Binder design against a DUF433 domain-containing protein from Rhodohalobacter

The surface the binder covers is mostly helical, with exposed hydrophobic side chains bordered by charged ones and a short loop at one edge. It belongs to a DUF433 domain-containing protein from Rhodohalobacter, possibly a single domain of it, and an 89-residue minibinder lays its first two helices across it.

Target sequence: MAPGNNPIEKRKDVLGGTPVFKSTRVPVSTFFEYLELGHTINDFLNDFPTVSREQAIQVLEKFKDQLLQPQ

Starting binder sequence: SFAEAVLDLVIELVKHEDELSEEIKKHAKEVQRLFTKFLKKKGKIKESEAKKMKKEILKAMKKLEKSLKGKGSEIRKKIKKAQREALND

Predicted starting complex, target first:
């Protein structure tokens, strides 16, 4: 993923540097918590309307890329 | 790998959620739930527990596959890939 297309942001003034969806204050962990509890993507997007479906997909794609890294 | 294949499946399910019947969504949510739990625990649990979690994911994927009733060719392809990767792990 090229710089500037990263769907995840860490800012000291937002939740102490917790990873959030770019241009939002919504933690990326909240998205995964929704899935872990058996909620749909639409449930998440309705509760956090500043996050787009594309951003959520981009986060999943980024995590997949990390699984491709050597280890 | 198994994890990569199931993640590909989850991405496909997320992309097409609006097109899924409520029955299919029920099983899709279960796959998503179980896989997310597996990812959070991967590398932090005994191999025997990891195997149990993989089996539960495979079971949920089989239920999802049955609910598709032959439709959703891309979703079915990703289920088959994950099943093959589980044999290789």
């Amino acid at each position: 993923m090229a710089p500037g297309n990263n769907p995840i942001e860490k800012r000291k003034d937002v939740l102490g540097g917790t990873p959030v969806f770019k241009s939002t204050r919504v933690p990326v962990s909240t998205f995964f918590e929704y899935l872990e509890l058996g909620h749909t993507i639409n449930d998440f997007l309705n509760d956090f309307p500043t996050v787009s479906r594309e951003q959520a997909i981009q986060v999943l794609e980024k995590f997949k890329d990390q699984l491709l890294q050597p280890q | 790998s198994f994890a990569e294949a199931v993640l590909d499946l989850v991405i496909e399910l997320v992309k097409h959620e609006d097109e899924l019947s409520e029955e299919i969504k029920k099983h899709a949510k279960e796959v998503q739930r179980l896989f997310t739990k597996f990812l959070k625990k991967k590398g932090k649990i005994k191999e025997s527990e990891a195997k149990k979690m993989k089996k539960e994911i495979l079971k949920a994927m089989k239920k999802l596959e049955k609910s598709l009733k032959g439709k959703g060719s891309e979703i079915r392809k990703k289920i088959k890939k994950a099943q093959r990767e589980a044999l290789n792990d």

Every structure and outcome here is a model's prediction, and none has been checked by experiment. Each variant is made from the incumbent, the best design so far, and compared with it. All substitutions are in the binder.

1. What happens if helix 1 takes L7R and D18G? By the model, the variant is far less likely to bind. In the starting design, Leu7 rests on the target's Phe63 and Lys64, while Asp18 hydrogen-bonds to the target's Asn42 and forms a salt bridge with its Arg53. No reliable pose emerges for the variant. Arginine brings positive charge beside a lysine and glycine removes the polar links, so either could be responsible.

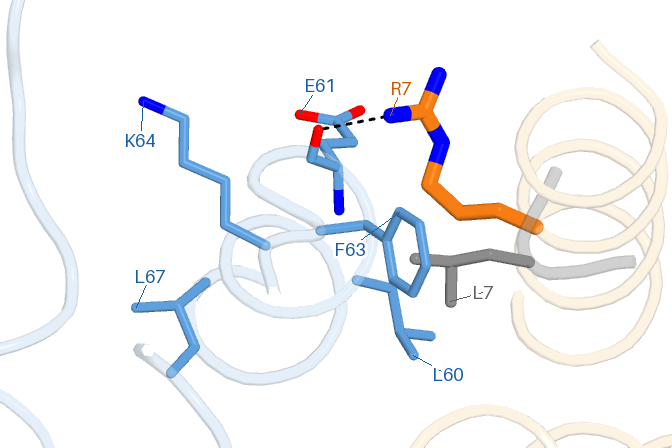
L7R near target Leu60, Phe63, Lys64 and Leu67, with the old side chain gray, the new one orange and the target's residues blue. The close-ups each come from a single predicted structure, whose polar contacts are dashed; the discussion ignores those that don't recur across predictions.

2. How does helix 2 respond to K29R and R33I? Predicted binding becomes much less likely. Lys29 lies against the target's Thr40, and Arg33 reaches over its Glu36, Leu37 and Gly38. The variant cannot be placed with confidence, but a short, branched isoleucine may be a poor match for this exposed, partly acidic edge.

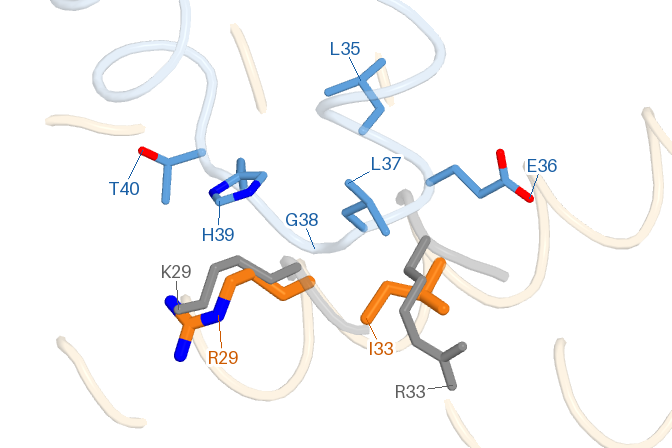
R33I and K29R beside the target segment from Leu35 to Thr40.

3. What about E4D with E17L, both in helix 1? This pair is also far less likely to bind in the model, which finds no convincing pose. Glu4 leans on the target's Leu67 and Leu68. Glu17 hydrogen-bonds to the target's Thr40 and Asn42 and to the backbone of Ile41 and Asn42. A leucine side chain can make none of those bonds, which makes E17L the likelier cause.

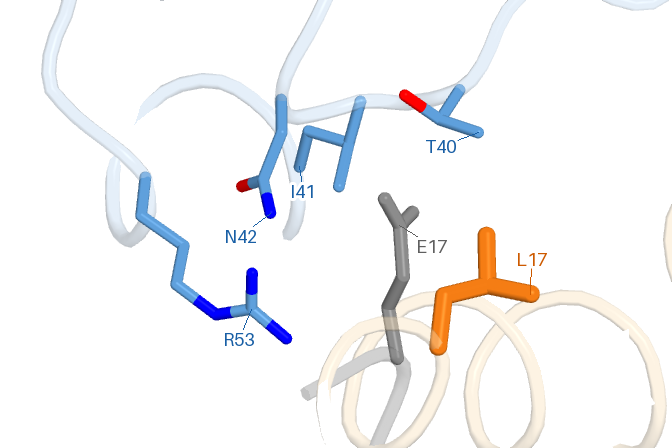
E17L with target Thr40, Ile41, Asn42 and Arg53.

4. Suppose helix 1 carries L7A and V14D instead? The computed chance of binding falls sharply, and the pose is uncertain. Alanine shortens Leu7's reach toward the target's Phe63 and Lys64. Val14 sits among the target's Ile41, Ile57 and Leu60, where an aspartate would presumably have to shed water with little in return.

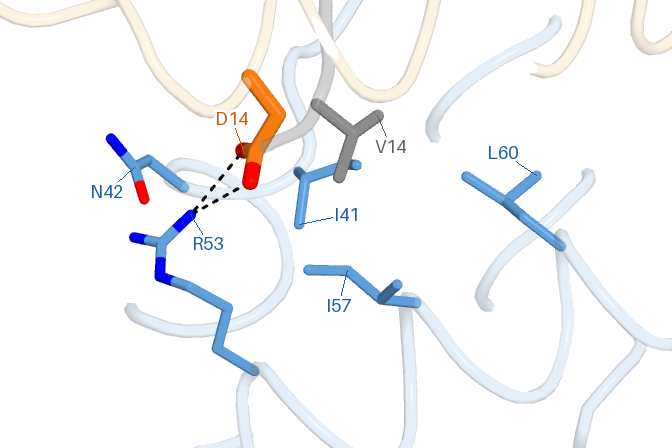
V14D with target Ile41, Asn42, Arg53, Ile57 and Leu60.

5. What do E17D and K37Q do, one on each helix? They make binding less likely, by the model. Asp17 keeps a hydrogen bond to the target's Asn42 but loses Thr40 and the backbone bonds, suggesting that it is too short. Gln37 only grazes the target's Glu36, which Lys37 lies against, and the binder's Thr36 loses the target's Phe32.

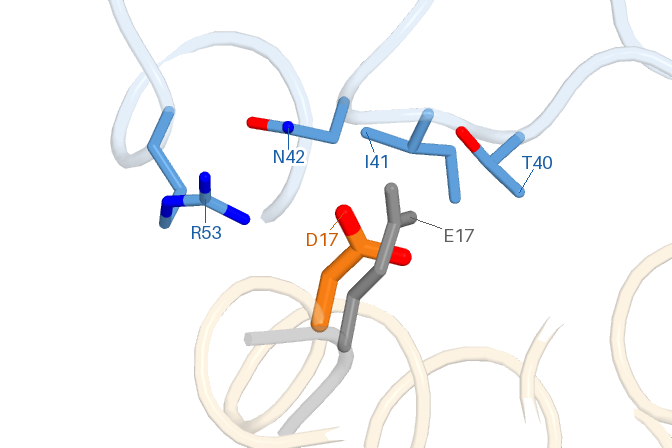
E17D with target Thr40, Ile41, Asn42 and Arg53.

6. And L7I on its own? The model finds this variant more likely to bind, and it becomes the incumbent. Ile7 keeps the target's Lys64 and trades Phe63 for Leu67, while the binder's Val10 replaces Val14 against the target's Leu60. Isoleucine is the same size as leucine but branches nearer the backbone, so the gain probably comes from shape.

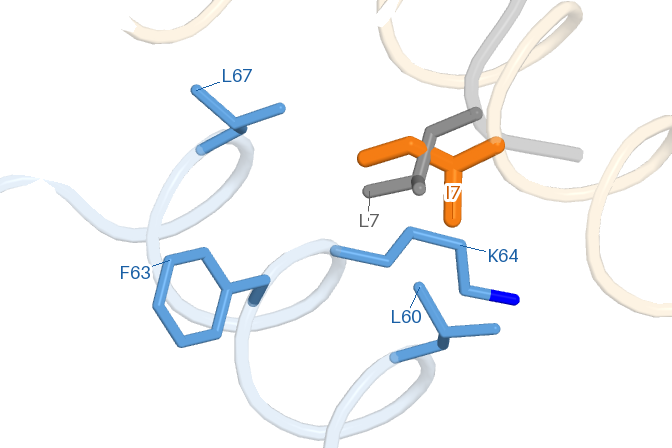
L7I with target Leu60, Phe63, Lys64 and Leu67.

7. How does the new incumbent take E4D together with E17D? Binding is predicted to be far less likely, with no trustworthy pose. Both substitutions keep the charge and remove one carbon. That may pull position 4 away from the target's Lys64 and Leu68, and position 17 away from its hydrogen-bond partners around Thr40.

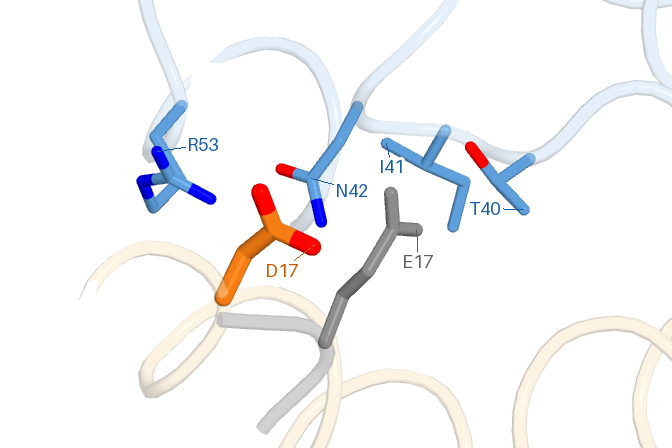
E17D with target Thr40, Ile41, Asn42 and Arg53.

8. What follows from V10K and I11V, neighbors in helix 1? The modelled likelihood of binding drops steeply. In the incumbent, both residues touch the target's Leu60, and Ile11 also meets its Glu61. The variant has no dependable pose; plausibly, lysine brings charge to a hydrophobic spot while valine leaves a gap beside it.

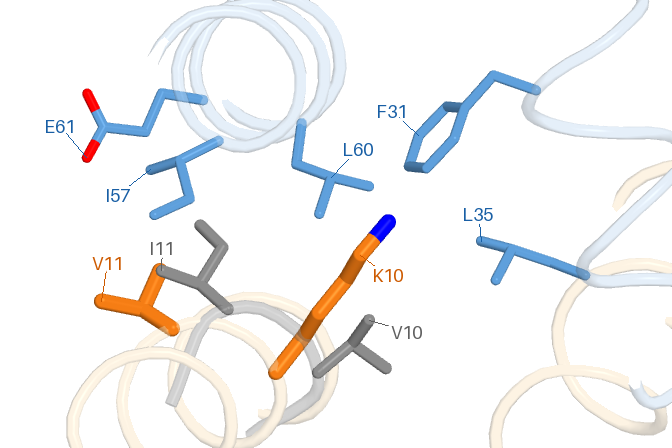
I11V and V10K, laid onto the earlier design's pose, with target Phe31, Leu35, Ile57, Leu60 and Glu61.

9. What of K42R, in the loop after helix 2? By the model, it is about as likely to bind as the incumbent, which stays. The binder's Lys42 has no lasting contact with the target, and Arg42 merely brushes the target's Leu67. Exchanging positive side chains at the fringe seems to matter little.

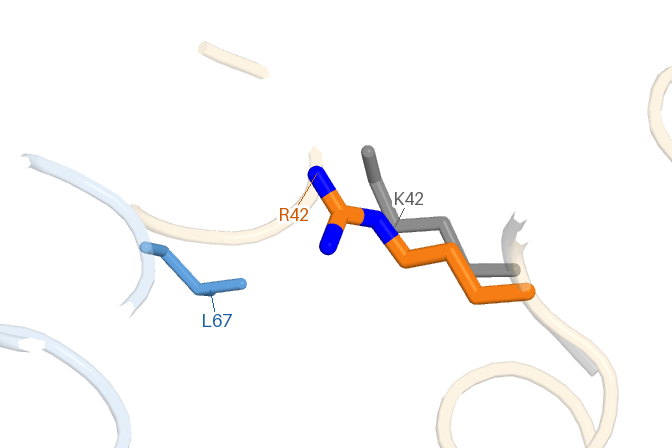
K42R with target Leu67.

10. Where do I7M and I11M take the design? They leave it much less likely to bind, according to the model, and without a settled pose. Ile7 meets the target's Lys64 and Leu67, and Ile11 its Leu60 and Glu61. Methionine is hydrophobic too, but longer and more flexible, so at least one of these sites appears to need a particular shape.

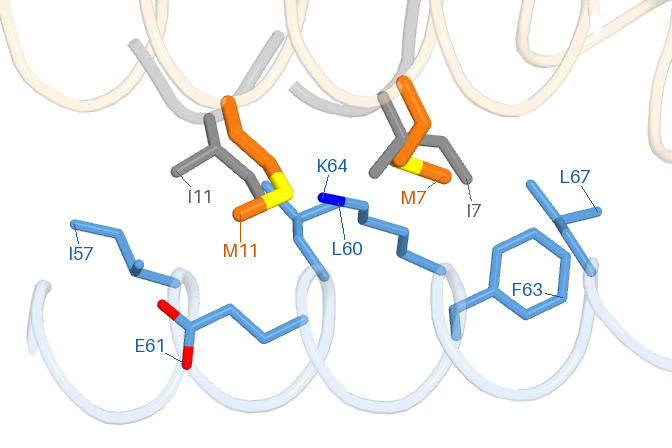
I7M and I11M with target Ile57, Leu60, Glu61, Phe63, Lys64 and Leu67.

11. What if I7L is combined with K40A in helix 2? The prediction is that binding becomes far less likely. Leu7 returns to the target's Phe63 and Lys64, and the binder's Val10 loses Leu60. Ala40 hardly reaches the target's Glu36, with which Lys40 forms a salt bridge. Undoing L7I should cost something, and the size of the drop suggests that the missing bridge adds to it.

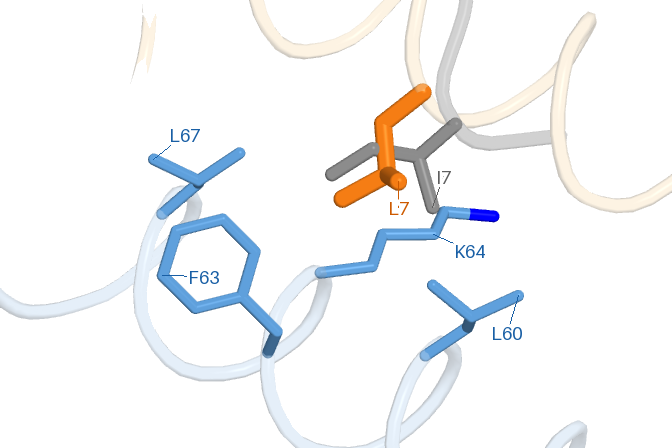
I7L with target Leu60, Phe63, Lys64 and Leu67.

12. How do D18L and T36S fare? The model rates the variant less likely to bind. Leu18 lies against the target's Asn42 but gives up Asp18's hydrogen bond and salt bridge. The binder's Glu17 picks up the target's Arg53 while losing a hydrogen bond to Asn42. Ser36 exchanges packing on the target's Phe32 for a bond to its backbone, and the binder's Gln32 gains Leu35. The new contacts apparently do not repay the losses.

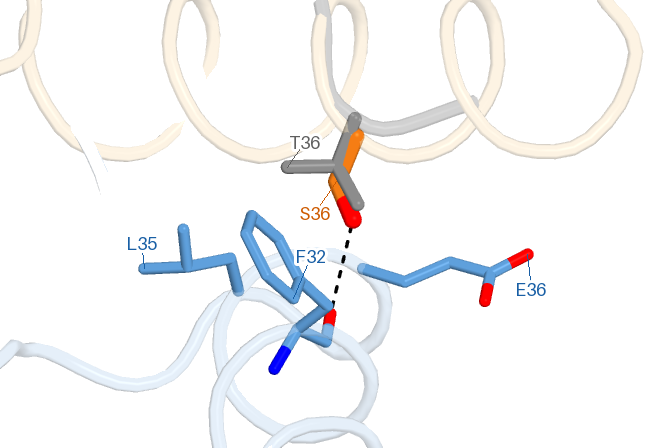
T36S with target Phe32, Leu35 and Glu36.

13. What is the effect of E4A with T36V? This variant is more likely to bind, by the model, and takes over as incumbent. Ala4 keeps the target's Leu68 but lets go of Lys64, and the binder's Ile7 gains Leu60. Val36 covers the target's Phe32, Leu35 and Glu36 just as threonine does. A methyl in place of a hydroxyl may suit that largely nonpolar patch, and alanine favors a helix, but their shares cannot be separated.

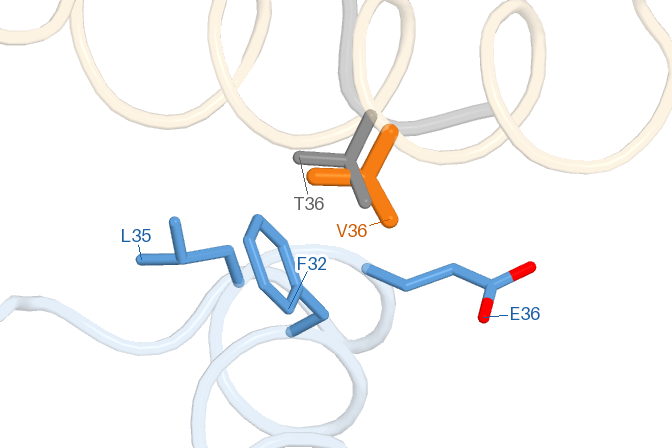
T36V with target Phe32, Leu35 and Glu36.

14. What comes of E17A and K40W? Binding is far less likely in the model's view. Ala17 scarcely touches the target's Asn42 and Arg53, and Glu17's hydrogen bonds are gone. Trp40 reaches the target's Phe32 and hydrogen-bonds to Glu36, but cannot form lysine's salt bridge. The added aromatic contact seems too little to offset these losses.

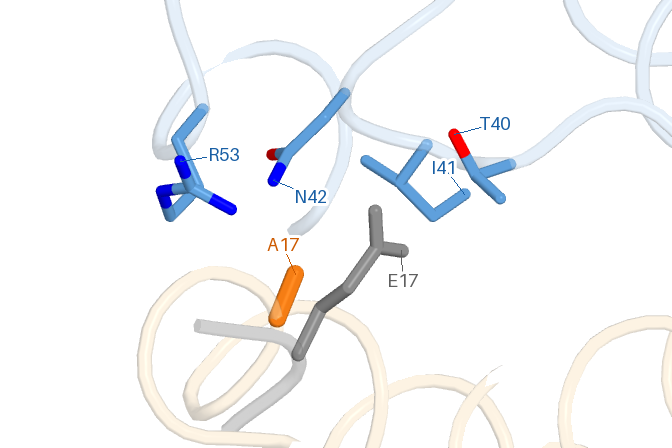
E17A with target Thr40, Ile41, Asn42 and Arg53.

15. How about E17L with V36W? Again, the variant is predicted to be much less likely to bind. Trp36 keeps valine's partners and extends to the target's Leu60 and Phe63, but Leu17 only rests on Asn42. The binder's Val14 loses a backbone hydrogen bond with the target's Arg53, and Lys37 and Lys40 no longer pack against its Glu36. Tryptophan may wedge the surfaces apart, although losing Glu17 could explain the result alone.

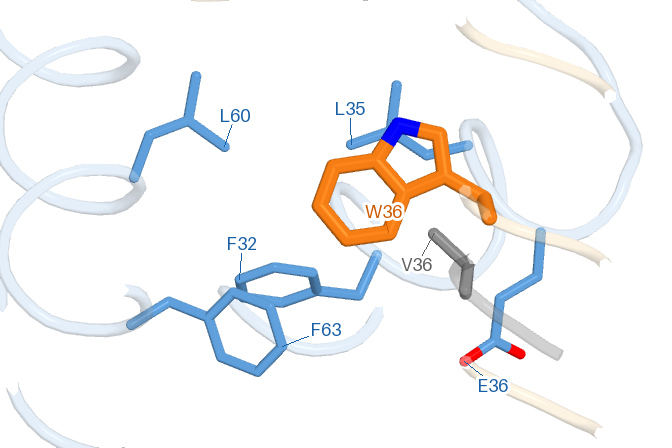
V36W with target Phe32, Leu35, Glu36, Leu60 and Phe63.

16. What do A3L and K15R bring to helix 1? The model judges binding more likely, so this becomes the incumbent. Leu3 settles on the target's Leu67, which alanine hardly reaches, and Arg15 lies on Ile57 as lysine does. The binder's Phe35 and Leu39 gain the target's Leu60 and Phe32 respectively, while Ala4 loses Leu68 and Arg33 loses Gly38. Better hydrophobic coverage is a plausible reason, though neither substitution is tried alone.

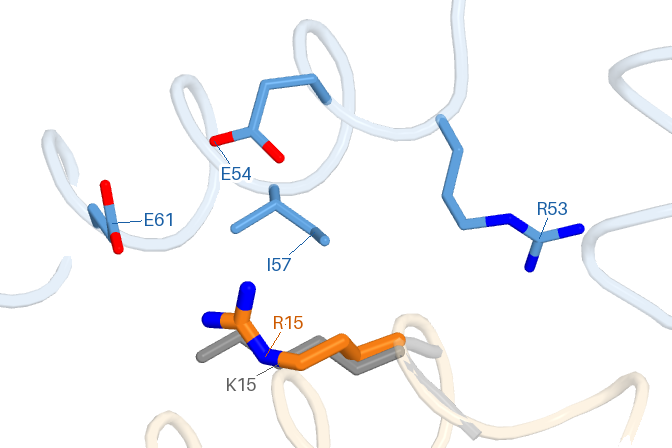
K15R with target Arg53, Glu54, Ile57 and Glu61.

17. And I7H with R15H? By the model, binding is far less likely, and no pose is convincing. Ile7 now sits against the target's Leu60, Phe63 and Lys64, and Arg15 against its Ile57. Histidine's flat, polar ring probably imitates neither isoleucine's nonpolar bulk nor arginine's long stem.

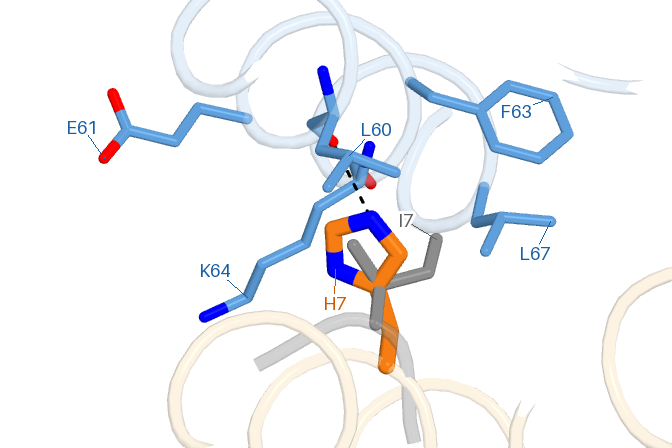
I7H with target Leu60, Glu61, Phe63, Lys64 and Leu67.

The best design overall is variant 16, which carries A3L, E4A, L7I, K15R and T36V. By the model, it is far more likely to bind than the starting design, and its interface is confidently predicted.

Final binder sequence: SFLAAVIDLVIELVRHEDELSEEIKKHAKEVQRLFVKFLKKKGKIKESEAKKMKKEILKAMKKLEKSLKGKGSEIRKKIKKAQREALND

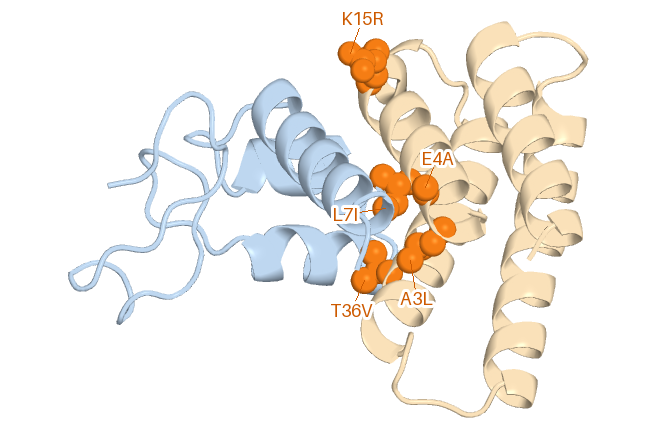
The whole final complex, with the target pale blue, the binder pale orange and side chains that differ from the start as orange spheres.

So what does this target want? The predictions favor aliphatic side chains along helix 1: binder Leu3, Ile7, Ile11 and Val14 cover the target's Leu67, Phe63, Leu60, Ile57 and Ile41. On helix 2, they favor a compact Val36 over the target's Phe32 and Leu35, with binder Phe35 and Leu39 alongside. Only L7I is shown to help on its own.

Around that core, the predictions favor polar side chains with the right reach. Binder Glu17 bonds to the target's Thr40, Ile41 and Asn42, and every variant replacing it fares worse, though always with a second substitution. Binder Asp8, Asp18 and Lys40 form salt bridges with the target's Lys64, Arg53 and Glu36 respectively.

The predictions argue against charged or polar residues at binder positions 7, 10 and 14, against shortening Glu17, and against giving up hydrogen bonds or salt bridges for extra hydrophobic bulk.